# Fitting an antibody to a hemerythrin-like protein

Our target was a hemerythrin-like domain-containing protein from Nocardia, or possibly one domain of it. The site covered two helical stretches and the loop between them.

Target sequence: MTDRHHRNVVELLVLQHNRMRELLEEMLASVGQERRASFEEFVRWLAVHEATEAELMQGTAPGR

Starting antibody Fv: VH: QVQLVQSGAEVKKPGASVKVSCKASGYTFTEYRLHWVRQAPGQGLEWMGYINPNDGVGKYNEKFKGKATMTSDTSASTAYMELSSLRSDDTAVYYCARRSPYDGTAIGYWGQGTTVTVSS VL: DIVMTQSPSTLSASVGDRVTITCKASQSLVFSLAWYQQKPGKAPKLLISDASTLQSGVPSRFSGSGSGTEFTLTISSLQPDDFATYFCQQYIILPKTFGQGTKLEIK

This is the structural model for those sequences.
């Protein structure tokens, strides 16, 4: 179960990274206000990514 | 207001090709990728790929590589999709589409669709 | 490819009913899921993005919920204009994939 849980979390992190890569490609394809929209979504995904990592680290956190 | 206006219906015989156009207005054409989605009769929707009008590079769903060729003409604000070596199972409605600008990257704007019928 | 499975395939309901349509993904979408409404002969219309964000001009009786692999579209009080086919669609990874659709019919 622990090993399967870690594989599932890695798969989730990979999906998050893939989405973030697509948004970077979209920013390269756009300018101005449209680029800002893609950037703002990228920032949202970064926050989701950090929260996912923080949640995983909660089980091994050094002492909250 | 964003509009995507597609070319009219086409009837083709097996082995022929067809080129569908999608004229964009209400936004700067080169700022967004333009997607193509098909819907066979009585079926769901399938994403076919996109063209990036900024650099002319397309990205294809593997299912449609070799079948579809996506291009654009920035001077005409028009995207094209050509289907080659048509078969009866290519009969479908073909949509061009663009992402929503502010509510995620979901598709938010659709052309009216172009019906392509392939029959012997 | 991420497989999107909708249930039910067909739903019969009356005006005023509360209806729920479910979409299940073969992999986690986190929240990158959209709902579309399509009427015969028309292009799809985006109703909801990011699982729960209602699009401008869409009636408030529509709502979306869920995350991960299971998502729901709810119509709180069905109106005559709501009889249509509904699709979910994921946009976390290419190729973008759609559910097979749920046809909402008059009972």
């Amino acid at each position: 179960m622990t090993d399967r849980h870690h594989r599932n979390v890695v798969e989730l992190l990979v999906l998050q990274h893939n989405r973030m890569r697509e948004l970077l490609e979209e920013m390269l394809a756009s300018v101005g206000q449209e680029r800002r929209a893609s950037f703002e979504e990228f920032v949202r995904w970064l926050a989701v990514h950090e929260a996912t990592e923080a949640e995983l680290m909660q089980g091994t956190a050094p002492g909250r | 207001q964003v509009q995507l206006v597609q070319s009219g219906a086409e009837v083709k015989k097996p082995g022929a090709s067809v080129k569908v156009s999608c004229k964009a207005s209400g936004y700067t054409f080169t700022e967004y990728r333009l997607h193509w989605v098909r819907q066979a009769p009585g079926q769901g929707l399938e994403w076919m790929g996109y063209i990036n009008p900024n650099d002319g590079v397309g990205k294809y769903n593997e299912k449609f590589k070799g079948k579809a060729t996506m291009t654009s003409d920035t001077s005409a604000s028009t995207a094209y999709m050509e289907l080659s070596s048509l078969r009866s199972d290519d009969t479908a409605v073909y949509y061009c589409a663009r992402r929503s600008p502010y509510d995620g990257t979901a598709i938010g704007y659709w052309g009216q669709g172009t019906t392509v019928t392939v029959s012997s | 490819d991420i497989v999107m499975t909708q249930s039910p395939s067909t739903l019969s309901a009356s005006v005023g009913d509360r209806v729920t349509i479910t979409c299940k993904a073969s992999q986690s979408l986190v929240f990158s899921l959209a709902w579309y409404q399509q009427k015969p002969g028309k292009a799809p219309k985006l109703l909801i993005s990011d699982a729960s964000t209602l699009q401008s001009g869409v009636p408030s009786r529509f709502s979306g919920s869920g995350s991960g692999t299971e998502f729901t579209l709810t119509i709180s009080s069905l109106q005559p204009d709501d009889f249509a086919t509904y699709f979910c669609q994921q946009y976390i990874i290419l190729p973008k994939t759609f559910g097979q659709g749920t046809k909402l019919e008059i009972k």

All structures and binding outcomes here were computational estimates, and none was measured. Numbering runs sequentially along each chain, and I'll mark antibody residues as heavy or light. Each mutant was compared with the parent, meaning the best design so far.

## The target's loop and acidic patch

When heavy Glu31Ser and Tyr50Asn went into the binder, predicted affinity fell sharply. Heavy Glu31 had rested against target Val31, while heavy Tyr50 had grazed target Glu22 and Glu25. The mutant could not be placed reliably, so its contacts offered no explanation.

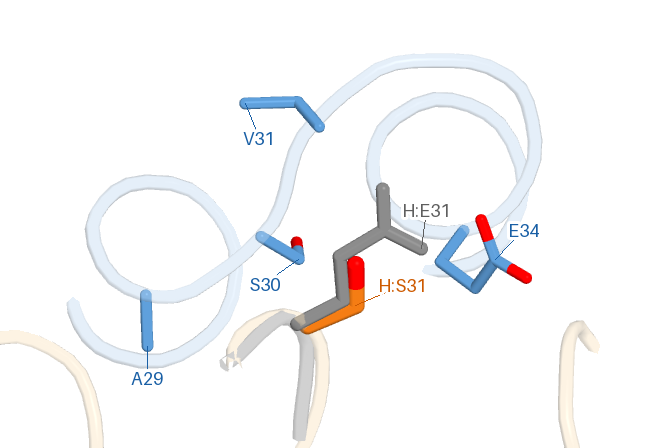
Heavy Glu31Ser overlaid on the parent's pose, with the old side chain gray, the new one orange, and target residues including Val31 and Glu34 blue. In every panel, a dashed line is a polar contact in that particular model; the discussion ignores those that don't recur across predictions.

My read on heavy Thr105Ser with light Leu94Arg was a probable gain in predicted affinity, and this mutant became the parent. Light Leu94 had simply leaned on target Glu22, whereas arginine formed salt bridges to target Glu22, Glu25 and Glu26. Heavy Ser105 kept the hydrogen bond to target Arg19. Matching an acidic patch with positive charge plausibly helped, although the pose also moved and neither substitution was tested alone.

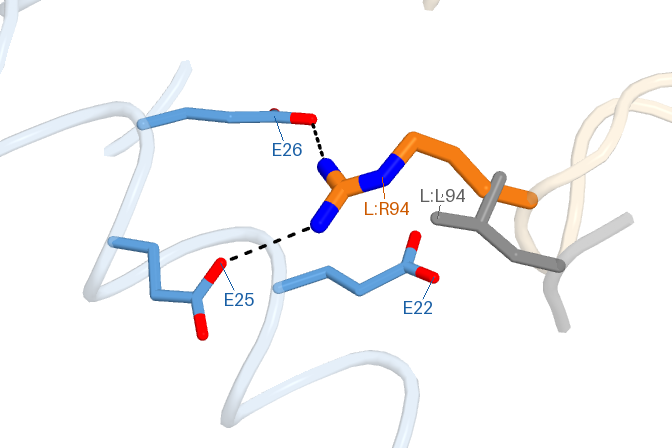
Light Leu94Arg beside target Glu22, Glu25 and Glu26.

Heavy Glu31Ser with light Arg94Leu was expected to leave the binder far less able to bind. No dependable pose emerged. The mutant gave up the bridging arginine and altered a residue that had lain against target Val31 and Gly32, hydrogen bonding to the backbone of target Gln33 and Glu34.

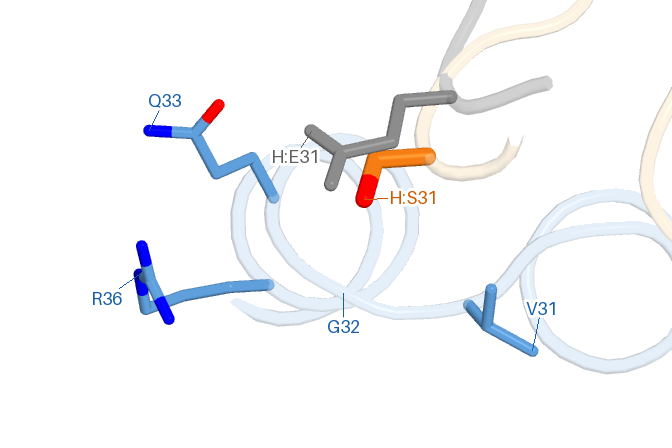
Heavy Glu31Ser near target Val31, Gly32 and Gln33.

Heavy Tyr32Phe with light Arg94Leu seemed to hurt predicted binding badly. The phenylalanine kept contact with target Gln33 and added Glu34, but the leucine found no stable partner. I suspected the lost salt bridges.

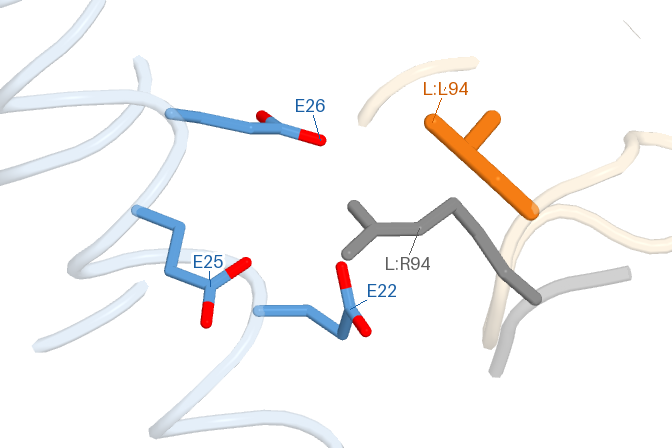
Light Arg94Leu with target Glu22, Glu25 and Glu26.

With heavy Glu31Tyr and Asp55Thr in the binder, computed affinity fell. The threonine settled against target Ala29, which aspartate had only brushed. The tyrosine still covered target Val31 and Gly32 but lost the hydrogen bonds to the target backbone, suggesting that packing alone was insufficient there.

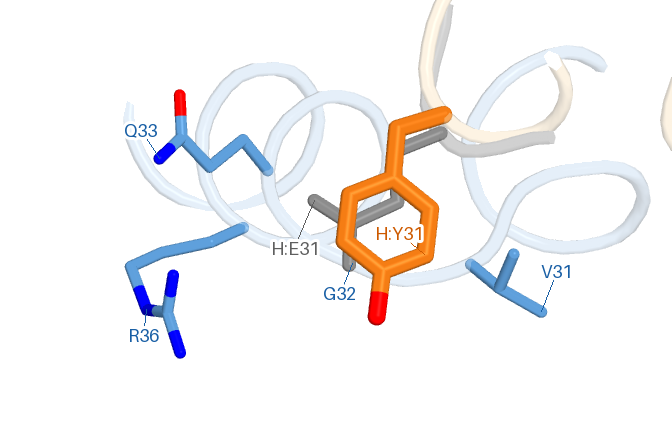
Heavy Glu31Tyr beside target Val31, Gly32 and Gln33.

I read heavy Glu31Asp with Ser105Thr as probably a large loss in predicted affinity. There was no trustworthy pose to inspect. Threonine had already bonded to target Arg19 in the starting design, so my suspicion fell on aspartate, which keeps glutamate's charge but is one carbon shorter.

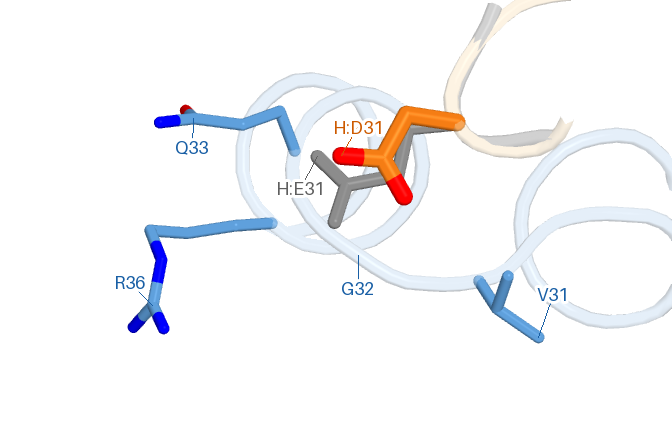
Heavy Glu31Asp near target Val31, Gly32 and Gln33.

## The helical face around target Leu15

Heavy Tyr32Phe with light Ile93Leu was predicted to leave the binder better able to bind, and both were carried forward. The phenylalanine again touched target Gln33 and Glu34, and heavy Arg99 also met Glu34. The leucine retained target Leu15 and Asn18 but released Glu22, to which light Arg94 lost its salt bridge. This mixed exchange did not clearly explain the gain.

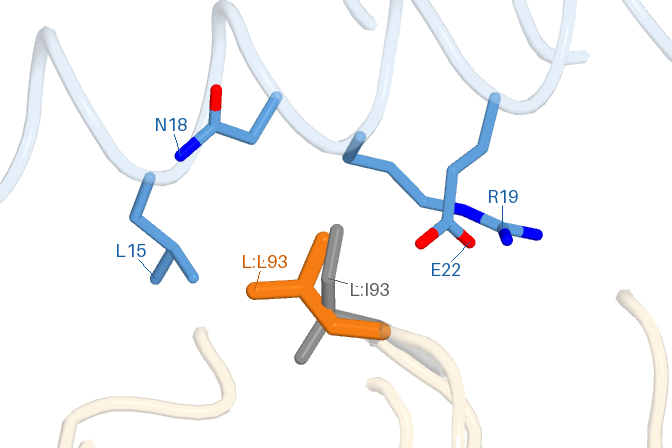
Light Ile93Leu among target Leu15, Asn18, Arg19 and Glu22.

Heavy Asn54Val with light Leu93His appeared to weaken modelled binding greatly. Valine stayed against target Val31 but could not supply asparagine's hydrogen bond to the backbone of target Ala29. The more polar histidine kept target Asn18 but lost Leu15, as did its neighbour light Ile92. Either substitution could have been costly.

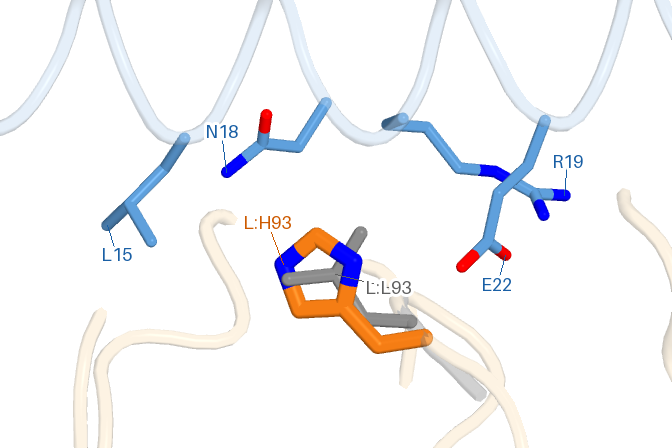
Light Leu93His among target Leu15, Asn18, Arg19 and Glu22.

When heavy Glu31Gln and Asn54Trp went in with light Val30Met and Lys96Tyr, predicted affinity held, and the parent stayed. Glutamine preserved glutamate's loop contacts, suggesting that length and hydrogen bonding mattered more than charge. Tryptophan lost the bond to target Ala29, while methionine added target Leu12. Tyrosine removed a positive charge near target Arg19 and hydrogen bonded to target Glu22 and Glu26. Gains and losses may have cancelled.

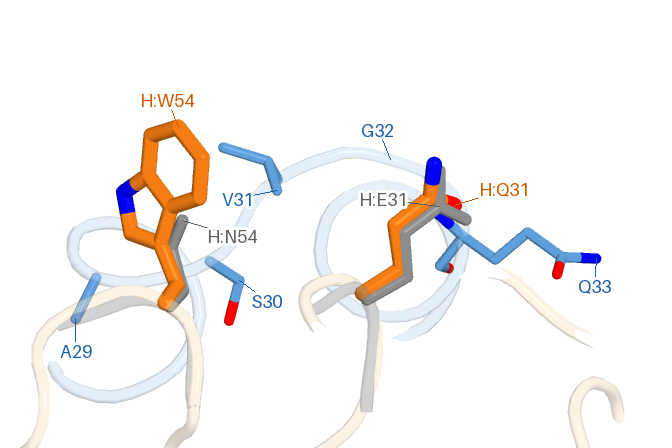
Heavy Glu31Gln and Asn54Trp along target Ala29 through Gln33.

My reading of heavy Phe32Tyr and Lys59Arg with light Ser28Phe and Ile92Trp was a likely steep drop in computed affinity. Light Phe28 reached target Leu15, and light Trp92 added a bond from its backbone to target Arg19. However, heavy Tyr32 lost target Gln33, heavy Arg59 lacked lysine's salt bridge to target Glu25, and heavy Glu31 shed much of its loop contact. Perhaps the added bulk unsettled the heavy chain's fit.

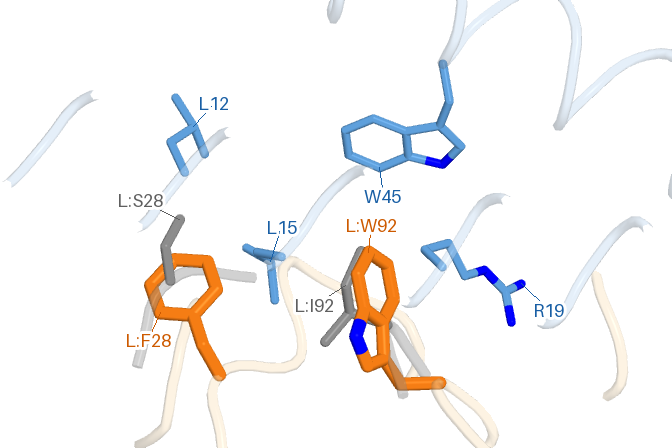
Light Ile92Trp and Ser28Phe with target Leu12, Leu15, Arg19 and Trp45.

The mutant combining heavy Pro101Ala and Asp103Ser with light Val30Phe and Ile92Leu was expected to bind better, and it became the parent. Where valine had touched only target Trp45, phenylalanine also spread across Leu12, Leu15 and Gln16. Light Leu92 gave up target Leu15 but bonded through its backbone to target Arg19. Neither new heavy residue made lasting contact, so the ring's fit on a largely hydrophobic surface was an attractive explanation, though never isolated.

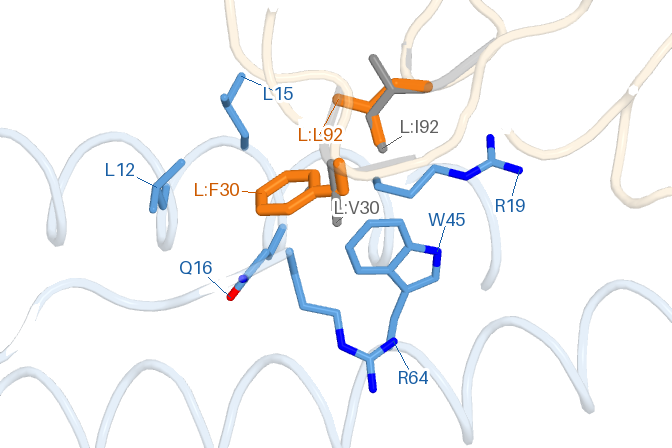
Light Ile92Leu and Val30Phe with target Leu12, Leu15, Gln16, Arg19 and Trp45.

## Around target Arg19 and Glu34

Heavy Thr30Lys and Arg99Tyr with light Gln27Leu and Ser32Leu seemed to make no real difference to predicted binding, and were not kept. Heavy Lys30 gained packing against target Val31, light Leu32 met target Arg19 and Trp45, and light Leu27 retained target Leu15. Possibly offsetting this, heavy Tyr99 lost target Glu34, and heavy Glu31 and Ser105 lost their hydrogen bonds to target Glu34 and Arg19, respectively.

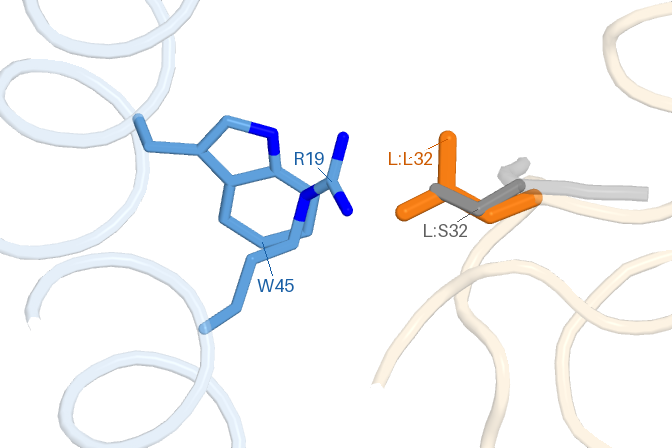
Light Ser32Leu beside target Arg19 and Trp45.

Once heavy Glu31Ile, Phe32Met and Asn54Thr went in with light Gln27Gly, modelled affinity plunged. The replaced heavy residues had all engaged the target's loop region, and light Gln27 had touched target Leu15. Without a credible pose, I could not apportion the loss.

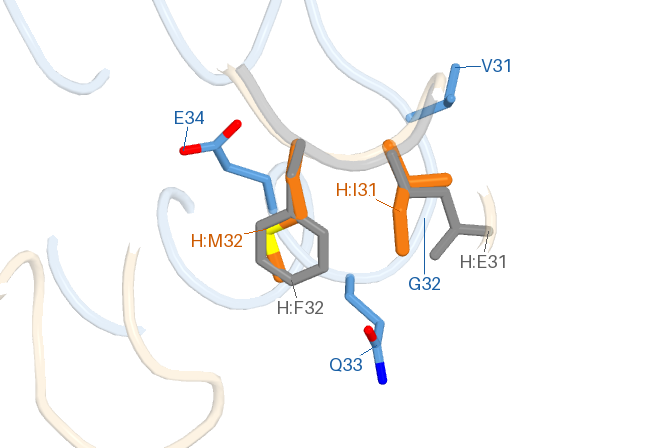
Heavy Glu31Ile and Phe32Met overlaid on the parent's pose, near target Val31 through Glu34.

I took heavy Ser105Asp with light Leu93Tyr as probably a major loss in predicted affinity. Aspartate traded serine's hydrogen bond to target Arg19 for a likely repulsive position near target Glu34. Tyrosine left target Asn18 and gained Leu15 and Trp45, while heavy Glu31 lost its bonds to the target backbone.

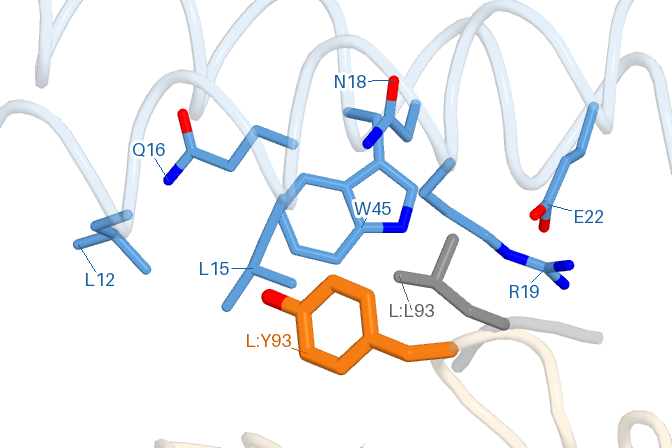
Light Leu93Tyr among target Leu15, Asn18, Arg19 and Trp45.

Heavy Phe32Arg with Asn52Met was predicted to leave the binder less able to bind. Arginine gained a salt bridge to target Glu34 but lost Gln33, and methionine replaced a hydrogen bond to target Ala29 with packing. The pose moved and heavy Glu31 again lost its hydrogen bonds, which may have outweighed the new charge pairing.

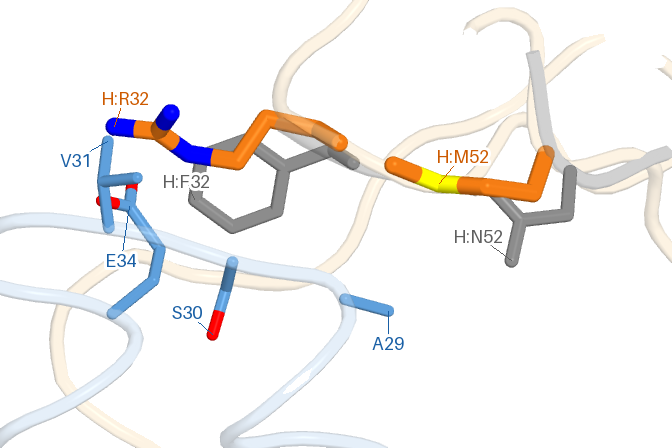
Heavy Phe32Arg and Asn52Met near target Ala29, Val31 and Glu34, with the parent overlaid on the new pose.

## The whole interface

The best design carried heavy Tyr32Phe, Pro101Ala, Asp103Ser and Thr105Ser with light Val30Phe, Ile92Leu, Ile93Leu and Leu94Arg. Its interface was modelled with confidence, and its predicted binding was far better than at the start.

Final sequence: VH: QVQLVQSGAEVKKPGASVKVSCKASGYTFTEFRLHWVRQAPGQGLEWMGYINPNDGVGKYNEKFKGKATMTSDTSASTAYMELSSLRSDDTAVYYCARRSAYSGSAIGYWGQGTTVTVSS VL: DIVMTQSPSTLSASVGDRVTITCKASQSLFFSLAWYQQKPGKAPKLLISDASTLQSGVPSRFSGSGSGTEFTLTISSLQPDDFATYFCQQYLLRPKTFGQGTKLEIK

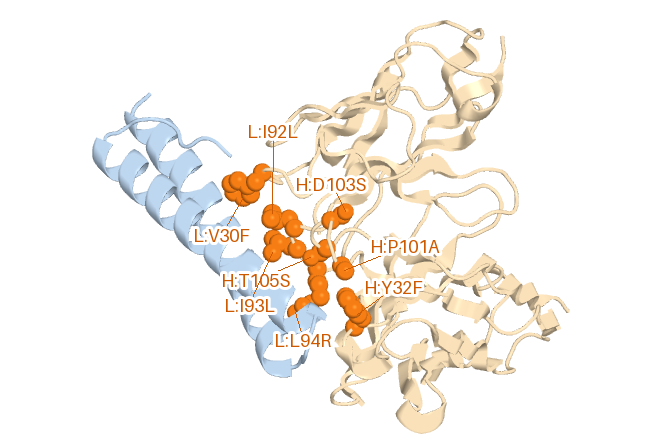
The final complex, with the target pale blue, the binder pale orange and the substituted side chains as orange spheres.

So what did this target want? Since substitutions came in groups, each preference remained an inference. On the helices, the predictions favored a positive light Arg94 facing target Glu22 and Glu25, supported by heavy Lys59. They also favored an aromatic light Phe30 over target Leu12, Leu15 and Trp45, leucines at light 92 and 93, and a small hydroxyl side chain at heavy 105 for target Arg19.

Around the loop, they favored glutamate or glutamine at heavy 31 for bonding to the target backbone, phenylalanine at heavy 32, and asparagines at heavy 52 and 54 for target Ala29, although one mutant tolerated tryptophan at heavy 54.

They argued against shorter or hydrophobic residues at heavy 31, losing the charge at light 94, an acid at heavy 105, and rings at light 92 or 93. Above all, new contacts elsewhere never improved predicted binding when heavy Glu31 lost hydrogen bonds to the target backbone.